# Redesigning an antibody Fv against the bacterial N-acetyltransferase YjaB

Target, YjaB: MIQKVNKTEYPELISVWESSVKATHDFLKPEDFIFYKELIPNFFDNVSLYCIKNDQQQIIGFVGTHDESLEMLFVTADQIGKGIGKRLLLYAINELKISKVDVNKENQTATSFYKHFGFEVKSTSDLDGCGKPYPILHLELTKKPLN

Starting Fv: VH: EVQLVESGGGLIQPGGSLRLSCVVSGFLSKNQMLSWIRQAPGKGLEWVSVIGPFNFKLYADSVKGRFTISRDSSQNTLYLQMNSLRAEDTAVYYCARGPNKGGAWGQGTLVTVSS VL: DIQMTQSPSPLSASVGDRVTITCQASQDIYSNLNWYQQKPGKAPKLLIHDASTLQAGVPSRFSGSGSGTDFTFTISSLQPEDIATYYCQQSLSLTITFGGGTKVEIK

Backbone model:
Amino acid sequence: MIQKVNKTEYPELISVWESSVKATHDFLKPEDFIFYKELIPNFFDNVSLYCIKNDQQQIIGFVGTHDESLEMLFVTADQIGKGIGKRLLLYAINELKISKVDVNKENQTATSFYKHFGFEVKSTSDLDGCGKPYPILHLELTKKPLN
Amino acid sequence: EVQLVESGGGLIQPGGSLRLSCVVSGFLSKNQMLSWIRQAPGKGLEWVSVIGPFNFKLYADSVKGRFTISRDSSQNTLYLQMNSLRAEDTAVYYCARGPNKGGAWGQGTLVTVSS
Amino acid sequence: DIQMTQSPSPLSASVGDRVTITCQASQDIYSNLNWYQQKPGKAPKLLIHDASTLQAGVPSRFSGSGSGTDFTFTISSLQPEDIATYYCQQSLSLTITFGGGTKVEIK
């Protein structure tokens, strides 16, 4: 069900990212949305990418990991709240062995989601990794979620 | 308060190689974006390369294939390996944080490529 | 690449003058423009980010305005310590680009 992403599917990942971010990141300025849309494909070859597809074989959510860190977790807007994010996160924790995630401080829904699954805030940064004024919470898994 | 200190510049003949270093004070996250920017004597500023999250790397067309950016987060150090140097590579080389919201630049290291 | 065209190229002015430097981008960069001051032998210093936001500690005689493709940097009353070369830089793209620079000199 959860499966590895092929390079030919990268454009579809960008579409999933765009759908998800438009629904969940209303704090993001339009120009920064454009910047990050151009940035994210540069990451795909350097992270481990896994996805969930619907019955029409369309990607509805994906996760990207690097070492012990969850770097990407995105679900199409119409699939948010239907357990897709939970399935991807648990796969990343249990199979890909991640224990760290960074989340935008202003994305309170995502912050609550990670805390629900046993992550705690360990530190903060006033700027994101690109130096833009989007504060980041640095979370670490301290309580493995109940299975 | 981030400080950046470049080193490794010098005089080299065309076709030679040099490796520049930039030591970043404080914590150097593997996800921080870091750039090399150069300035030929009496000329303007020219972006050279950036390294970003997951070690993705981009290069200016003028240096692509000859220069390699890298970092060692355990030593808080950014590198620029410069091969097949040409006279037009003569410049002061700066390291800087980010591609944007810059504010932390090193003082620069001079590379002179001359026969 | 996003090209940045800066003018005037050299500029001579007297102490107390209003100095205006313009910068034009080859495409819409919204407000993703920075202004730098570089004194001889020194690294560039960021004065203004996001077109109009002054960095902490930068004197209020410096200002920036504009959005889209046309941007203006202004020194309201030129001081002797403002003799420098000024650069605009777009920050929209990962492949950042700079204007050609404007050397400001005292008459």

The site on YjaB included a helical stretch (E31, F35, L39, N42, F43, N46), nearby V47, strand residues H66, E71 and L127, and the loop from G129 to P133. In the starting model, heavy-chain P53, F54 and F56 gathered around target F43, and heavy-chain M33 lay against target C130. Light-chain Y30 met target E31 and I34, while light-chain L94 met target F35 and L39.

All structures and binding effects described here were predicted by a model, and none was measured in a laboratory. Residues are numbered sequentially along each chain. Each candidate was built on and compared with the best design so far, called the reference.

## 1. Heavy-chain P53T

Threonine replaced a CDR-H2 proline that rested on target F43. Predicted binding was weaker, and the replacement was dropped. The model could not place the complex reliably, so no contacts were available to explain the loss.

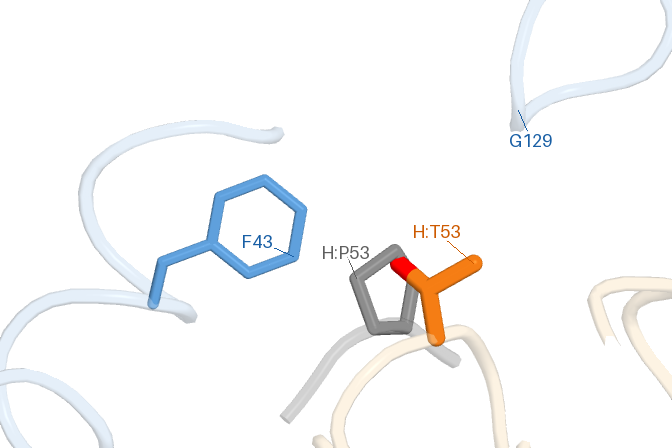
Heavy-chain P53T is shown beside target F43 and G129, with the old side chain gray, the new one orange and target residues blue. Here and below, any dashes link polar atoms that lie close in one sampled model; the text counts only contacts that most of the models share.

## 2. Heavy-chain F54W

This CDR-H2 phenylalanine, lying among target F43, V47, H66 and E71, became tryptophan. The candidate underperformed badly in silico and was discarded. No dependable binding geometry emerged, though the larger indole may have been too bulky for the pocket.

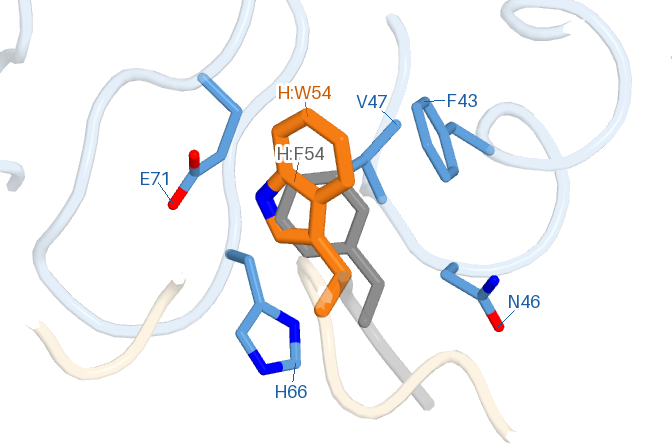
Heavy-chain F54W is shown with target F43, N46, V47, H66 and E71.

## 3. Heavy-chain Q32T

In CDR-H1, a glutamine that only grazed target G129 was shortened to threonine. Predicted binding was essentially unchanged, and the reference stood. Threonine found no lasting partner, and heavy-chain M33 lost its packing against target C130, apparently at little net cost.

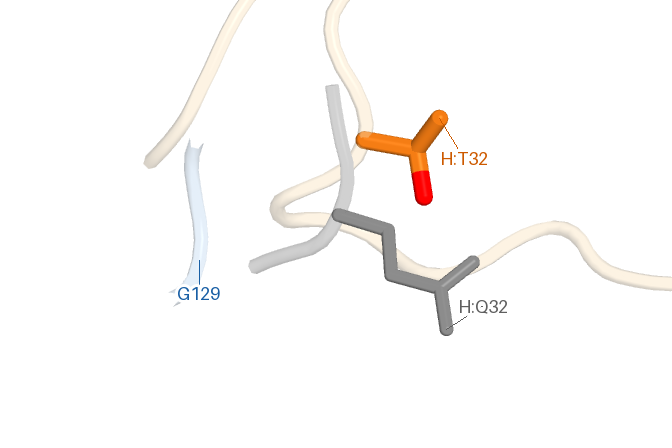
Heavy-chain Q32T is shown near target G129.

## 4. Heavy-chain L28I

Isoleucine replaced a CDR-H1 leucine that had no consistent contact with YjaB. The candidate performed about as well as the reference in silico and was not kept. Isoleucine also stayed off the interface, which probably explains why swapping isomers mattered so little.

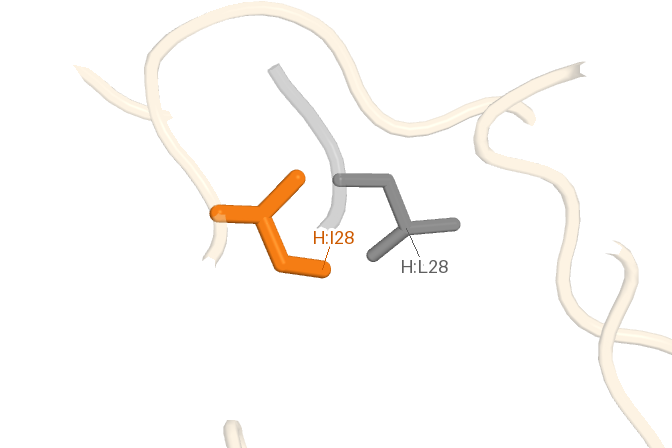
Heavy-chain L28I is shown with the old binder overlaid on the new pose and no target residue close enough to draw.

## 5. Light-chain Y30H

The CDR-L1 tyrosine lying against target E31 and I34 became histidine. This candidate was predicted to bind more tightly and became the reference.

Histidine kept only the contact with target I34. Elsewhere, light-chain D50 formed a salt bridge with target K29, and the backbones of heavy-chain M33 and target G129 became hydrogen-bonded. Heavy-chain F56 lost target L39, and light-chain L94 lost target F35. The gain may have come from these wider adjustments more than from the imidazole's own contact.

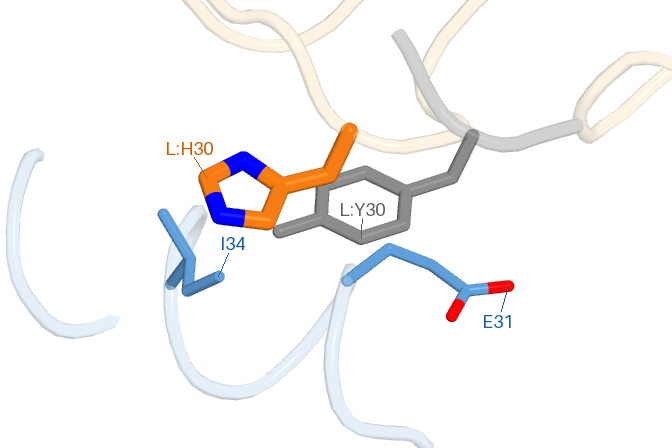
Light-chain Y30H is shown beside target E31 and I34.

## 6. Heavy-chain F56Y

A hydroxyl was added to the CDR-H2 ring that touched target N42 and F43. The candidate underperformed in silico, so phenylalanine stayed. Tyrosine kept the same partners, while light-chain H30 traded target I34 for E31 and light-chain L94 regained target F35. These contacts do not explain the loss, although partly burying an unpaired hydroxyl could have been costly.

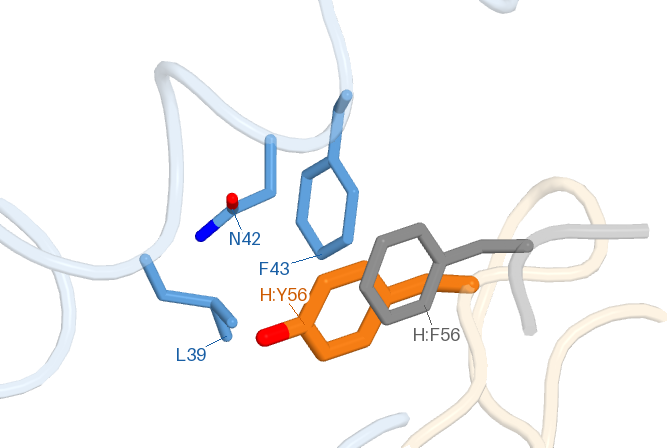
Heavy-chain F56Y is shown with target L39, N42 and F43.

## 7. Heavy-chain G52I

Isoleucine took the place of a CDR-H2 glycine with no stable target contact. Predicted binding was stronger, and the replacement was carried forward.

The new side chain reached both target F43 and C130, and the Fv shifted. Heavy-chain P53 moved from target F43 to G129, heavy-chain F56 regained target L39, and heavy-chain N100 hydrogen-bonded to the backbone of target G131. Heavy-chain F54 lost target H66, and light-chain H30 lost target I34. Isoleucine probably helped by filling a nonpolar gap between the target's helix and loop.

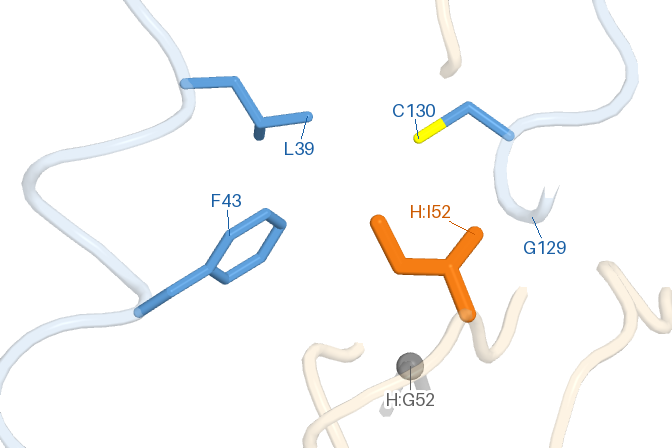
Heavy-chain G52I is shown with target L39, F43, G129 and C130.

## 8. Heavy-chain F56S

The phenylalanine now covering target L39, N42 and F43 was exchanged for serine. The candidate was predicted to bind far more weakly and was set aside.

Serine hydrogen-bonded to target N46 and the backbone of target N42. The Fv moved, restoring some earlier packing but breaking the hydrogen bonds from heavy-chain N100 to target G131 and from light-chain N32 to target E31. Taken with the tyrosine result, this suggested that the position suits a substantial, fully nonpolar side chain, whose packing the new hydrogen bonds could not make up for.

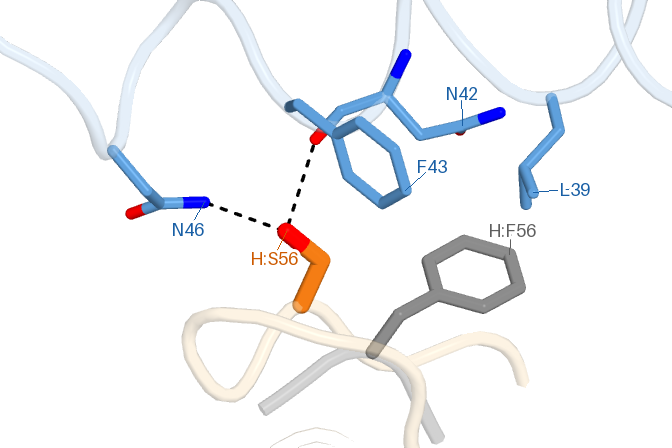
Heavy-chain F56S is shown with target L39, N42, F43 and N46.

## 9. Heavy-chain K101L

In CDR-H3, a lysine leaning on target L127 became leucine. Predicted binding weakened, and lysine was retained. Leucine made no persistent contact, and heavy-chain N100 lost its bond to target G131, although heavy-chain I52 picked up target L39. Lysine's long, flexible chain may have reached a surface that branched leucine could not.

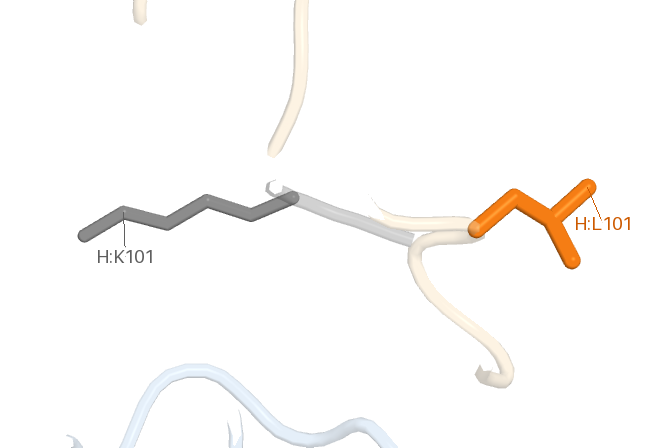
Heavy-chain K101L is shown with the old binder overlaid on the new pose and no target residue near enough to draw.

## 10. Light-chain N32T

Threonine replaced the CDR-L1 asparagine that hydrogen-bonded to target E31. Predicted binding was much weaker, leaving the reference in place. Threonine still touched target E31 but made no hydrogen bond, and the backbone of light-chain L92 lost its bond to target K132. The amide likely supplied a reach and geometry that the shorter hydroxyl side chain lacked.

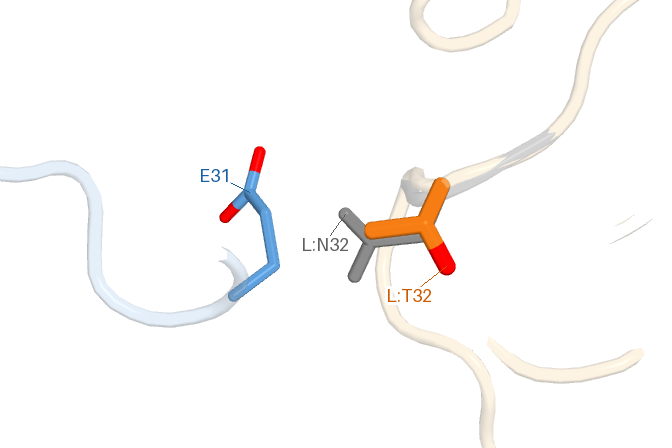
Light-chain N32T is shown beside target E31, with the old binder overlaid on the new pose.

## 11. Heavy-chain P53K

The CDR-H2 proline, by now resting on target G129, became lysine. This candidate outperformed the reference in silico and took its place.

Lysine packed against target F43, and a salt bridge appeared between heavy-chain K30 and target D67. The new lysine formed no salt bridge itself, so its long hydrocarbon stem may have mattered more than its charge. That would fit the poorer result with short threonine, although threonine was tried before heavy-chain I52 was present.

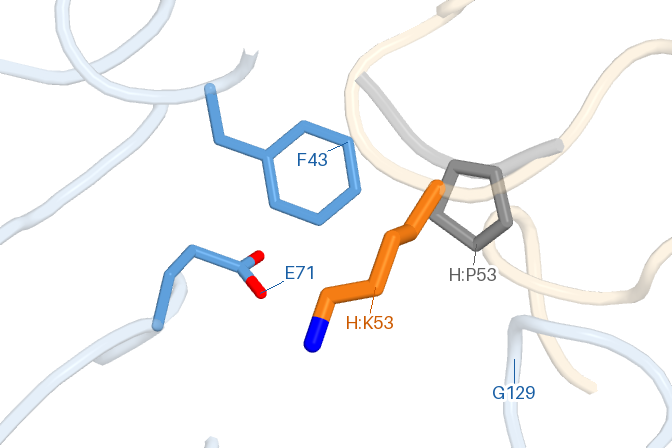
Heavy-chain P53K is shown with target F43, E71 and G129.

## 12. Heavy-chain F54L

Leucine replaced the CDR-H2 ring that contacted target F43, N46, V47 and E71. The Fv was predicted to bind more tightly, making it the new reference.

Leucine nestled among target F43, V47, H66 and E71, and its backbone hydrogen-bonded to target N46. Neighbouring heavy-chain K53 gained packing against target G129 and C130, plus a backbone-to-backbone hydrogen bond with that glycine. A smaller hydrophobic group probably let CDR-H2 sit closer, consistent with the poor showing of tryptophan.

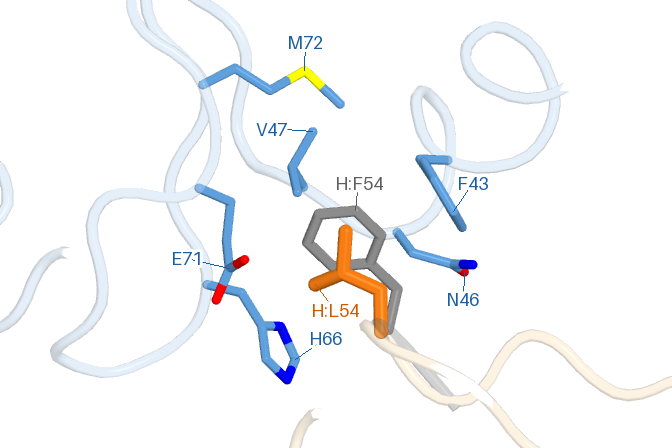
Heavy-chain F54L is shown with target F43, N46, V47, H66, E71 and M72.

## 13. Light-chain H30Y

The CDR-L1 histidine, now touching target E31, was returned to tyrosine. Predicted binding hardly changed, and histidine was kept. Tyrosine made the same contact, suggesting that histidine's earlier advantage depended on the interface as it stood before CDR-H2 was remodelled.

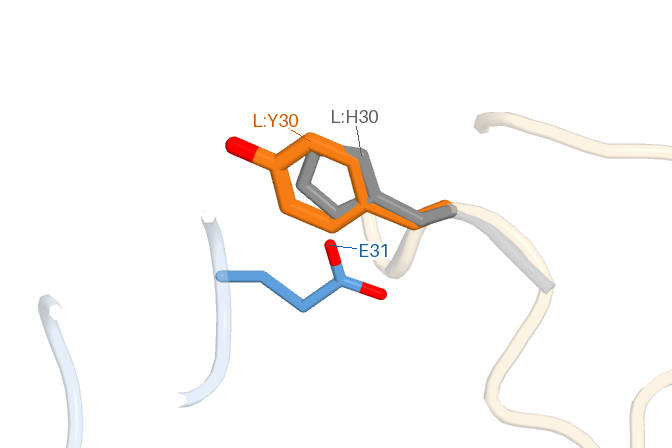
Light-chain H30Y is shown beside target E31.

## 14. Heavy-chain G103V

A CDR-H3 glycine that just brushed target L127 became valine. The candidate underperformed in silico and was dropped. Valine gained no regular partner. Heavy-chain N31 acquired a hydrogen bond to target D102, but heavy-chain K53 lost its hold on target G129 and C130. Restricting the flexible glycine backbone may have disturbed how the neighbouring loops sat.

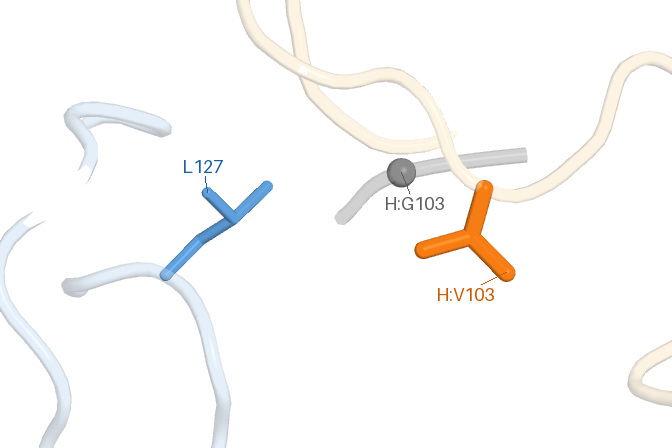
Heavy-chain G103V is shown near target L127.

## 15. Heavy-chain L54S

Serine replaced the CDR-H2 leucine that lay among target F43, V47, H66 and E71 and bonded through its backbone to target N46. Predicted binding was far weaker, so leucine remained.

Serine made no sustained contact, and the Fv repositioned. Heavy-chain K53 gained a salt bridge to target D102, but losses included the bridge from heavy-chain K30 to target D67 and the packing of heavy-chain I52 against target C130. Emptying the pocket probably removed an anchor that new polar contacts could not replace.

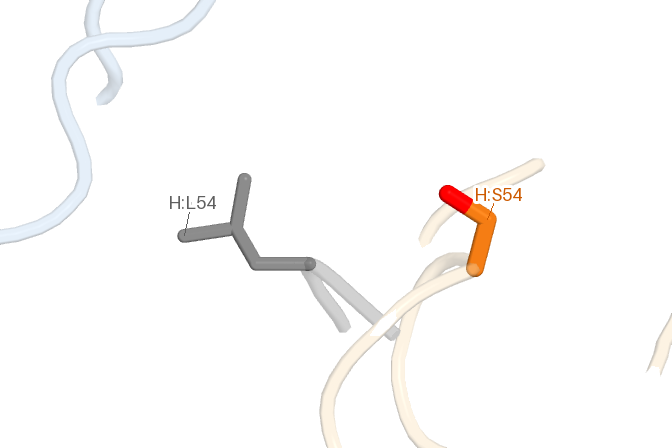
Heavy-chain L54S is shown with the old binder overlaid on the new pose and no target residue close enough to draw.

## The best design and what the predictions favor

Candidate 12 was the best overall, combining heavy-chain G52I/P53K/F54L with light-chain Y30H. It was predicted to bind far more tightly than the starting Fv, and its interface was modelled with confidence.

Final Fv: VH: EVQLVESGGGLIQPGGSLRLSCVVSGFLSKNQMLSWIRQAPGKGLEWVSVIIKLNFKLYADSVKGRFTISRDSSQNTLYLQMNSLRAEDTAVYYCARGPNKGGAWGQGTLVTVSS VL: DIQMTQSPSPLSASVGDRVTITCQASQDIHSNLNWYQQKPGKAPKLLIHDASTLQAGVPSRFSGSGSGTDFTFTISSLQPEDIATYYCQQSLSLTITFGGGTKVEIK

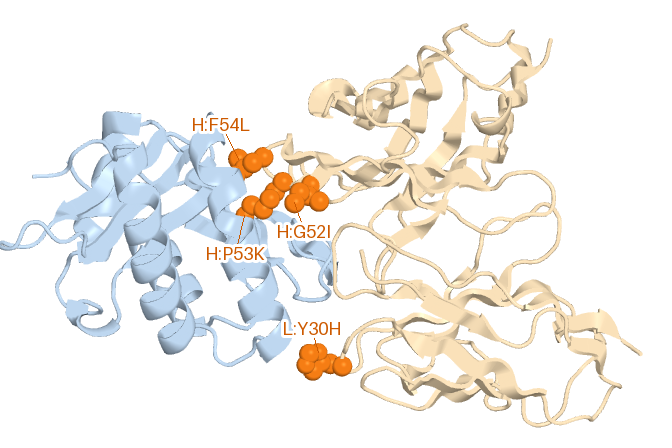
The whole final complex is shown with the target pale blue, the binder pale orange and side chains that differ from the start as orange spheres.

The predictions favor a CDR-H2 that surrounds target F43 with well-fitted nonpolar surface. On the heavy chain, that means isoleucine at 52 to span target F43 and C130, a long side chain such as lysine at 53, a medium-sized hydrophobic residue such as leucine at 54, and phenylalanine at 56.

Around this core, they favor keeping light-chain N32 for its hydrogen bond to target E31, along with heavy-chain K101 and G103. The best model also had salt bridges from heavy-chain K30 to target D67 and from light-chain D50 to target K29, though neither binder residue was varied. Heavy-chain 28 and 32 tolerated the replacements tried, and light-chain 30 ultimately accepted either histidine or tyrosine.

The predictions disfavor threonine at heavy-chain 53 or light-chain 32, tryptophan or serine at heavy-chain 54, tyrosine or serine at heavy-chain 56, and the branched hydrophobic residues tried in CDR-H3. Added hydrophobic bulk improved predicted binding where it appeared to fill a gap, while new polar contacts did not compensate for lost core packing.